Engineer: What is the target, and where does the binder sit on it?

Analyst: It is major sperm protein from Spirurina nematodes. The binder, a nanobody, sits on a face made of strands and adjoining loops. All structures and binding changes here are computed, not measured.

Engineer: The target sequence is: MVLKRLGKITEERYDLKLEPVELRWSTNGGLQKVFLSNPTNVRRAIKVKCSDNHLYRVNPVYSFIEPGQVLSVDVARQNGGAKVDKMIFVTAKANKGDQNPRTLFTEGASKPMMVLPLIAT

The starting nanobody is: QVQLQESGGGLVQPGGSLRLSCAASGDISRFALLGWYRQSPGKQRELVATIFRSGNTNHVYSVKGRFTISRENAKNAWYLQMNSLKPEDTGVYYCHAETMTGGDSWGQGTQVTVSS

Backbone model:
Amino acid sequence: MVLKRLGKITEERYDLKLEPVELRWSTNGGLQKVFLSNPTNVRRAIKVKCSDNHLYRVNPVYSFIEPGQVLSVDVARQNGGAKVDKMIFVTAKANKGDQNPRTLFTEGASKPMMVLPLIAT
Amino acid sequence: QVQLQESGGGLVQPGGSLRLSCAASGDISRFALLGWYRQSPGKQRELVATIFRSGNTNHVYSVKGRFTISRENAKNAWYLQMNSLKPEDTGVYYCHAETMTGGDSWGQGTQVTVSS
């Protein structure tokens, strides 16, 4: 079963890459960066969501990621109790002429997601 | 105010190799990422490779398997080993560094020409 999907998974895994693969925090909070790399020749767009929008702020919330681009996303955590959260990067294929990344995320269709654990201790 | 200076560019035949170096005037261990970009005549500057504080790297697909980014924090330097060079690799190569707060630094560029 897994072997049937390896070819398709390999082709689909030419998508975006996260660095790092998780963010760890003190309960005092702070500011960190996460990077998304687009090693492909296909333009992408992202929308960033978080499981706790009071505790975490992100910038940018929407962006394009051009082919070959490394996008820097700032993540800020307020002082708060220890807990585990997640940041979700919803992704979409974008056309060369698209002007506003928000327009790619207004439809109700399910879109691929990448998950970044946020671990405060 | 860290200053960056590239070296190692030049003229090379197709299939040849070059090693680019970026020397920084200060401590590079604090940068969130270090990179190499290139600009071919008439084109926009494009990313070639990135190395992160973790040591993980990213190479664009057009150079993957041929180019390798690396770093030496003790020497405040990072490198681009370029093998199996092609004429389409011709351009000005710039080293780049980005801080944790989003500021960046660029070198002045070094010319790489791949020509028979």
């Amino acid at each position: 079963m897994v072997l049937k999907r390896l070819g398709k998974i390999t082709e689909e895994r030419y998508d975006l890459k996260l660095e790092p693969v998780e963010l760890r925090w003190s309960t005092n909070g702070g500011l960190q960066k996460v990077f998304l790399s687009n090693p492909t020749n296909v333009r992408r767009a992202i929308k960033v969501k978080c499981s706790d929008n009071h505790l975490y702020r992100v910038n940018p919330v929407y962006s394009f990621i051009e082919p070959g681009q490394v996008l820097s996303v700032d993540v800020a955590r307020q002082n708060g109790g220890a807990k585990v959260d997640k940041m979700i990067f919803v992704t979409a294929k974008a056309n060369k002429g698209d002007q506003n990344p928000r327009t790619l995320f207004t439809e109700g269709a399910s879109k691929p997601m990448m998950v970044l654990p946020l671990i405060a201790t | 105010q860290v200053q960056l200076q590239e070296s190692g560019g030049g003229l090379v035949q197709p299939g040849g190799s070059l090693r680019l170096s970026c020397a920084a005037s200060g401590d590079i261990s604090r940068f969130a990422l270090l990179g190499w970009y290139r600009q071919s005549p008439g084109k926009q500057r494009e990313l070639v490779a990135t190395i992160f504080r973790s040591g993980n790297t990213n190479h664009v697909y057009s150079v993957k398997g041929r180019f390798t980014i690396s770093r030496e924090n003790a020497k405040n330097a990072w490198y681009l080993q370029m093998n199996s060079l092609k004429p389409e690799d011709t351009g000005v190569y710039y080293c780049h560094a980005e801080t944790m707060t989003g500021g960046d630094s660029w070198g002045q560029g070094t010319q790489v020409t791949v020509s028979s």

What holds them together?

Analyst: Numbering runs sequentially along each chain, not by an antibody scheme. In CDR2, Phe52 rests against target Glu19, Phe35 and Val70, while binder Ser54 and Asn56 hydrogen-bond to that glutamate. CDR1 meets target Phe35, CDR3 reaches target Lys33, and framework residues add further contacts.

Engineer: Suppose the binder gets leucine in place of Asn58 and aspartate in place of Met100. What happens to binding?

Analyst: It is predicted to weaken, so the starting design remains the current lead. Asn58 lies against target Ser37, and Met100 grazes target Lys33. The variant cannot be placed reliably on the target, and neither substitution can be blamed alone.

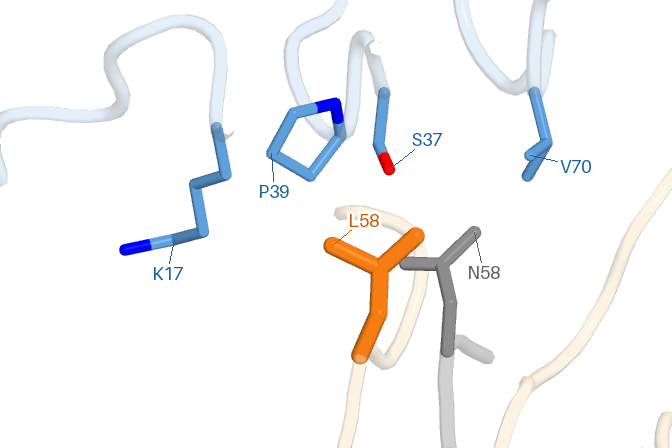
Leucine (orange) in place of Asn58 (gray), with target Lys17, Ser37, Pro39 and Val70 in blue. Each close-up shows one of several predicted models, with close polar atoms joined by dashes; the discussion ignores those that don't recur across predictions.

Engineer: What happens when the binder carries glutamine in place of Glu98?

Analyst: Predicted binding improves, making this the current lead. This CDR3 residue gives up a salt bridge to target Lys33 and only brushes target Phe35 and Ser72, while binder Tyr61 gains a backbone hydrogen bond with target Pro39. A neutral amide may be cheaper to bury beside an aromatic ring than a charge.

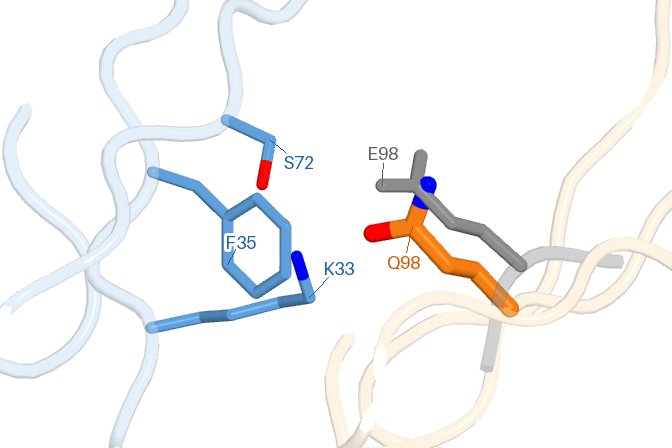
Glutamine in place of Glu98, with target Lys33, Phe35 and Ser72.

Engineer: Does leucine in place of Ser54 make the binder stick better?

Analyst: No, predicted binding is far worse. Leucine has no hydroxyl to continue serine's hydrogen bond to target Glu19, and its greasy bulk probably suits that carboxylate poorly. No dependable binding arrangement emerges.

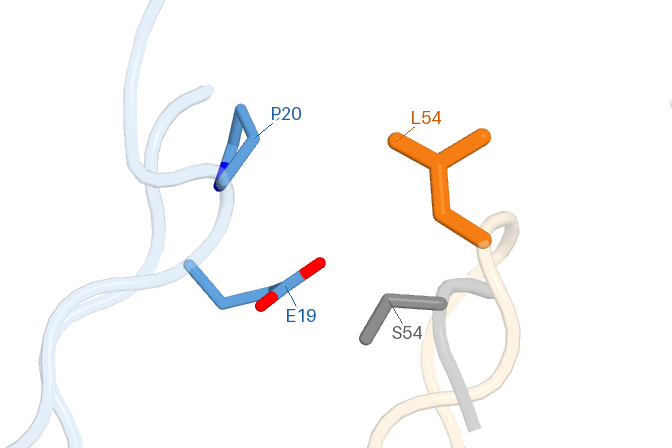
Leucine in place of Ser54, with target Glu19 and Pro20.

Engineer: How does glutamine in place of Met100 look?

Analyst: Promising: computed binding improves, and it joins Gln98 in the current lead. Where methionine only skims target Lys33, glutamine bonds to that residue's backbone through both its own backbone and its side chain, and leans on target Pro20. That plausibly fastens CDR3 to the strand. Elsewhere, binder Asn58 and Lys64 gain hydrogen bonds to the backbones of target Gly68 and Pro39, while binder Tyr61 trades its hydrogen bond for contact with target Asn41.

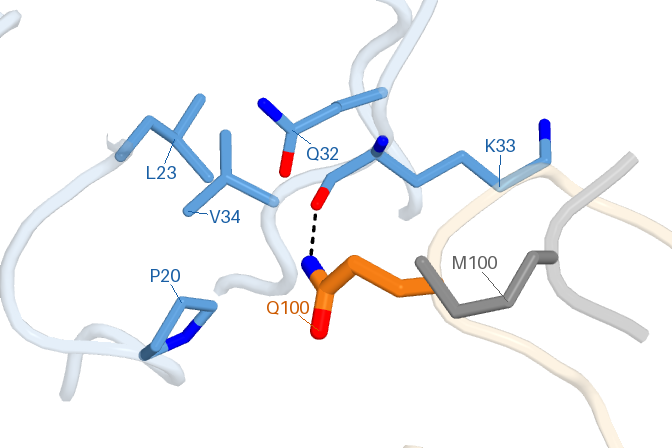
Glutamine in place of Met100, with target Pro20, Leu23, Gln32, Lys33 and Val34.

Engineer: Is the variant with alanine in place of Ser54 going to bind worse?

Analyst: Yes, far worse in the prediction. Alanine hardly reaches target Glu19, and the hydrogen bond is gone. Since both a small and a large nonpolar residue fare badly, the missing hydroxyl is a likelier cause than crowding.

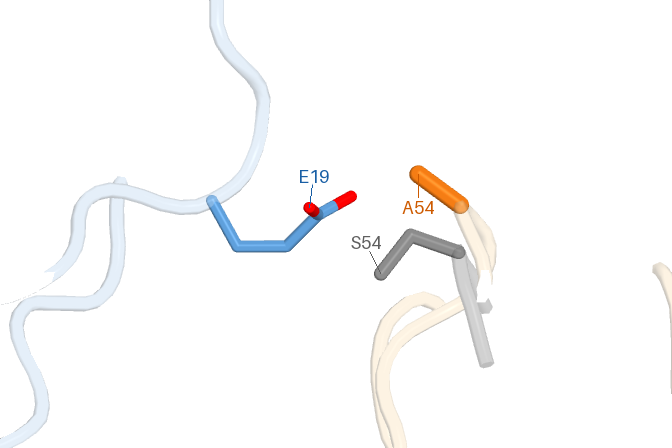
Alanine in place of Ser54, with target Glu19.

Engineer: Which way does affinity move with lysine in place of the binder's Leu33 and serine in place of its Gly102?

Analyst: Upward, as modelled, and both enter the current lead. In CDR1, the new lysine lies against target Phe35, as leucine does. In CDR3, glycine grazes target Lys33, whereas serine makes no lasting contact. These contacts do not explain the gain or show which substitution supplies it.

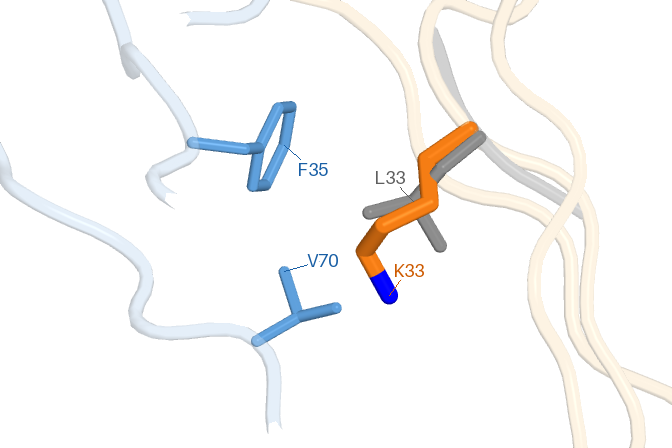
Lysine in place of binder Leu33, with target Phe35 and Val70.

Engineer: Suppose arginine goes in place of Phe52. What does binding do?

Analyst: It is expected to weaken sharply. In the current lead, this CDR2 ring nestles among target Glu19, Phe35, Ser37 and Val70. Arginine could in principle pair with the glutamate, but the variant finds no convincing fit. A flexible, charged chain is probably a poor cover for this partly hydrophobic patch.

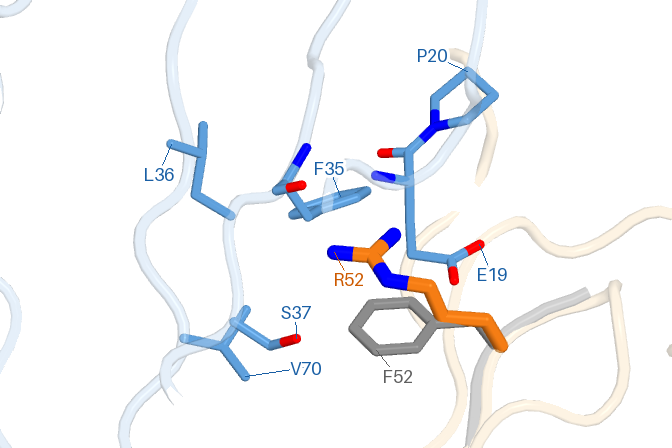
Arginine in place of Phe52, overlaid on the current lead's pose, with target Glu19, Phe35, Ser37 and Val70.

Engineer: What happens with leucine in place of Phe52 and asparagine in place of Ser54?

Analyst: Predicted binding deteriorates greatly. The ring's packing and the serine's hydrogen bond both involve target Glu19, and with both residues replaced the binder's placement is uncertain. This pair alone cannot apportion the loss.

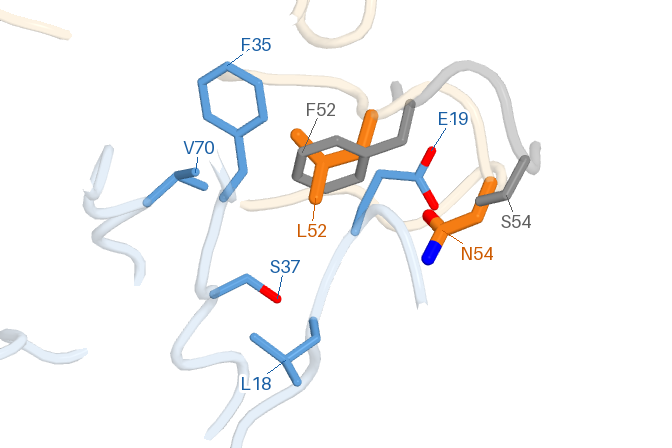
Leucine in place of Phe52 and asparagine in place of Ser54, with target Leu18, Glu19, Phe35, Ser37 and Val70.

Engineer: Does serine in place of Gln100 tighten binding?

Analyst: No, it is predicted to make binding much worse. Serine keeps the backbone hydrogen bond with target Lys33 but loses the contact with target Pro20. Backbone pairing therefore seems insufficient. Given the methionine result, the position appears to favor length and polarity together.

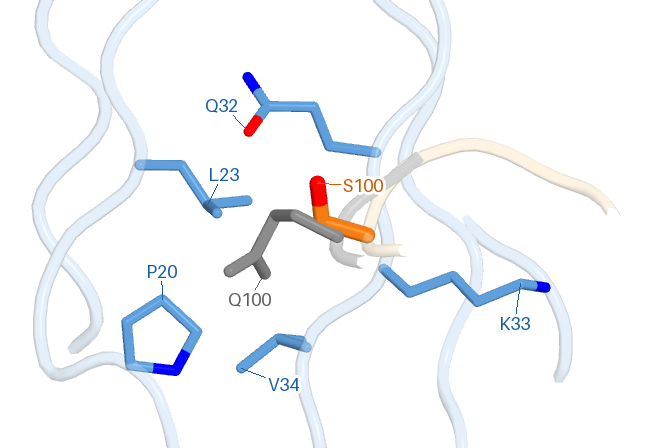
Serine in place of Gln100, with target Pro20, Leu23, Gln32, Lys33 and Val34.

Engineer: How does tyrosine in place of Gln98 look for binding?

Analyst: Poor; modelled binding declines. Gln98 by now sits against target Lys33 and Phe35, and tyrosine does too. However, binder Gln100 shifts onto target Gln32, losing its contact with target Pro20 and its backbone bond with target Lys33. The bulky ring may push the loop out of position.

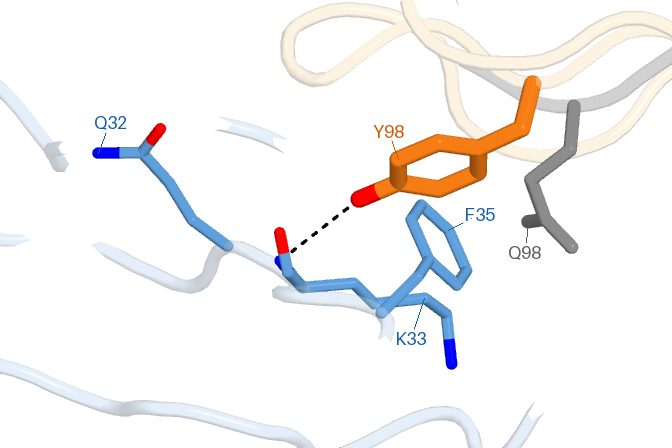
Tyrosine in place of Gln98, with target Gln32, Lys33 and Phe35.

Engineer: Will the variant with asparagine in place of Phe52 and aspartate in place of Thr101 bind worse?

Analyst: Yes, the predicted loss is large. The ring covering target Phe35 and Val70 gives way to a small amide, and a charge appears in CDR3 where threonine lightly touches target Leu31, Gln32 and Lys33. Without a trustworthy complex, the new contacts are unknown, and either substitution could contribute.

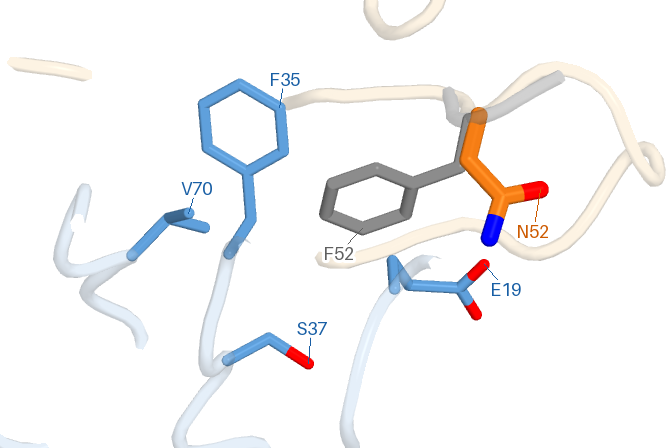
Asparagine in place of Phe52, overlaid on the current lead's pose, with target Glu19, Phe35, Ser37 and Val70.

Engineer: Which direction does affinity move with only leucine in place of Phe52?

Analyst: Downward, by prediction. Leucine still meets target Glu19 and Phe35 but misses Ser37 and Val70. Binder Asn56 and Asn58 lose their hydrogen bonds, and new contacts from binder Ala32, Thr50 and Arg53 apparently do not compensate. The drop is milder than when Ser54 also becomes asparagine, suggesting that substitution does harm of its own.

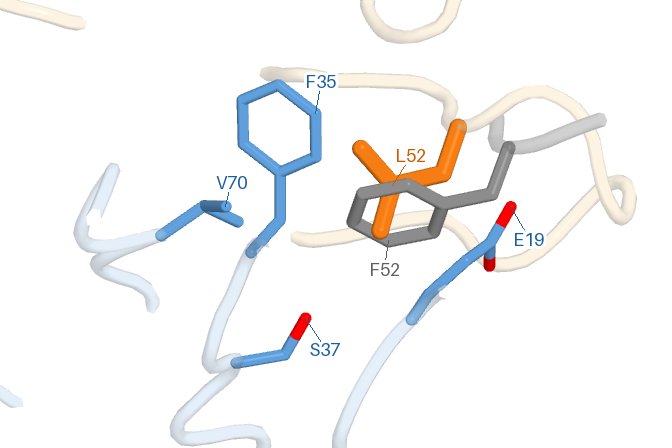
Leucine in place of Phe52, with target Glu19, Phe35, Ser37 and Val70.

Engineer: Suppose the binder has serine in place of Phe52 and asparagine in place of Thr99. What follows?

Analyst: Computed binding weakens severely. Thr99, in CDR3, has only glancing contact with target Lys33 and Phe35, and the variant has no well-defined position. Serine is probably too small to fill the ring's space, though the two effects cannot be separated.

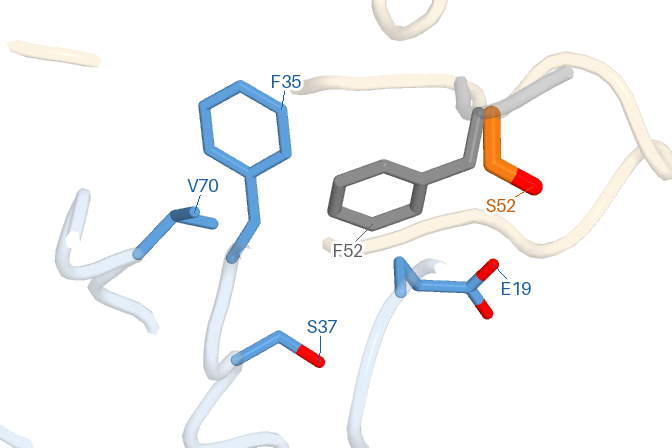
Serine in place of Phe52, overlaid on the current lead's pose, with target Glu19, Phe35, Ser37 and Val70.

Engineer: What happens when it carries isoleucine in place of Phe52 and glutamate in place of Gln100?

Analyst: Binding is expected to deteriorate steeply. A branched chain replaces the flat ring against target Phe35, and a charge replaces the amide beside target Pro20. Either might disturb the fit, but the complex is too uncertain to show how.

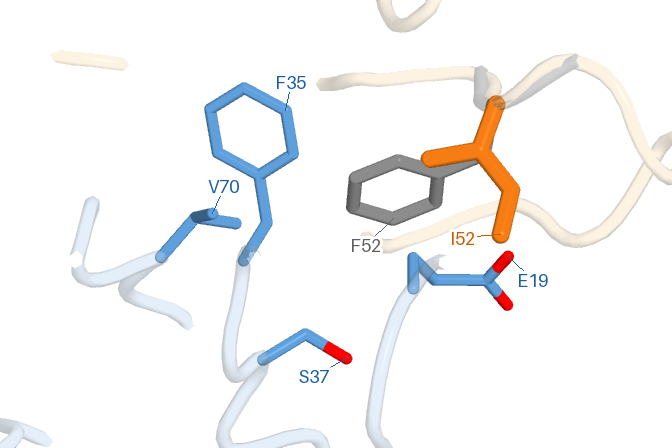
Isoleucine in place of Phe52, overlaid on the current lead's pose, with target Glu19, Phe35, Ser37 and Val70.

Engineer: Does tyrosine in place of Phe52 make it stick better?

Analyst: No, predicted binding is far worse. Tyrosine retains contact with target Glu19 and Phe35 but not Ser37 or Val70, and binder Asn58 also leaves target Ser37. Binder Lys33 and Val60 pick up contacts, apparently to little benefit. There may be no room for the added hydroxyl in the ring's original position.

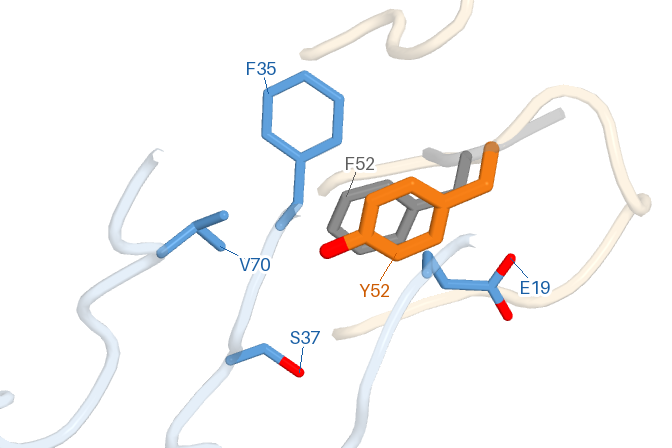
Tyrosine in place of Phe52, with target Glu19, Phe35, Ser37 and Val70.

Engineer: Is the variant with valine in place of the binder's Lys33 going to bind worse?

Analyst: Yes, much worse, as computed. Both residues lie against target Phe35, so the contacts leave this unexplained. Valine's short, branched shape may cover that ring less well.

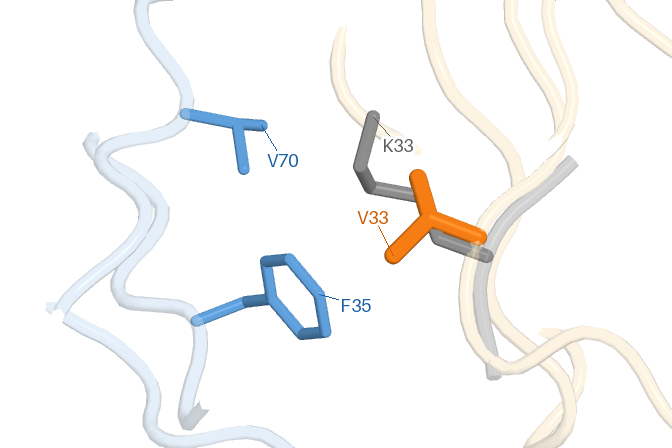
Valine in place of binder Lys33, with target Phe35 and Val70.

Engineer: Which design comes out best overall?

Analyst: The current lead, with lysine in place of Leu33, glutamine in place of both Glu98 and Met100, and serine in place of Gly102. It is predicted to bind far better than the start, with a confidently modelled interface.

Its sequence is: QVQLQESGGGLVQPGGSLRLSCAASGDISRFAKLGWYRQSPGKQRELVATIFRSGNTNHVYSVKGRFTISRENAKNAWYLQMNSLKPEDTGVYYCHAQTQTSGDSWGQGTQVTVSS

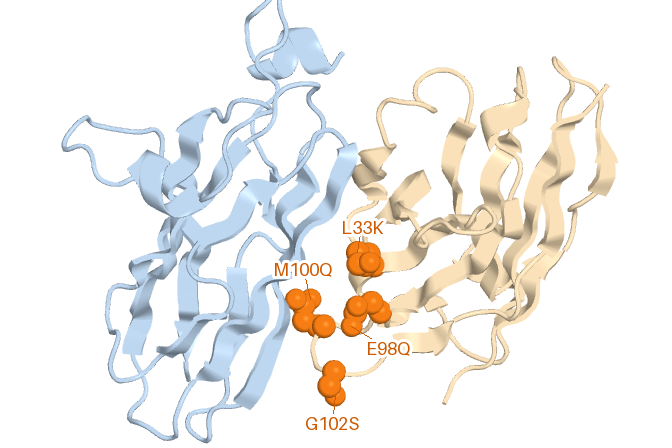
The final complex, with the target pale blue, the binder pale orange and the side chains that differ from the start as orange spheres.

Engineer: What does this target want from a binder?

Analyst: The predictions favor phenylalanine at binder position 52, spanning target Glu19, Phe35, Ser37 and Val70, with binder Ser54 and Asn56 donating hydrogen bonds to the glutamate. In CDR3, they favor neutral glutamine at 98, against target Lys33 and Phe35, and glutamine at 100, reaching target Pro20 while its backbone pairs with target Lys33. At binder position 33, lysine is preferred to valine, though its advantage over leucine is seen only alongside Ser102. Binder Leu47, Asn58, Tyr61 and Lys64 complete the interface, but no variant changes them individually.

The predictions argue against replacing Phe52, even with tyrosine, removing the hydroxyl at 54, placing an acid or a bulky ring at 98, or shortening the side chain at 100.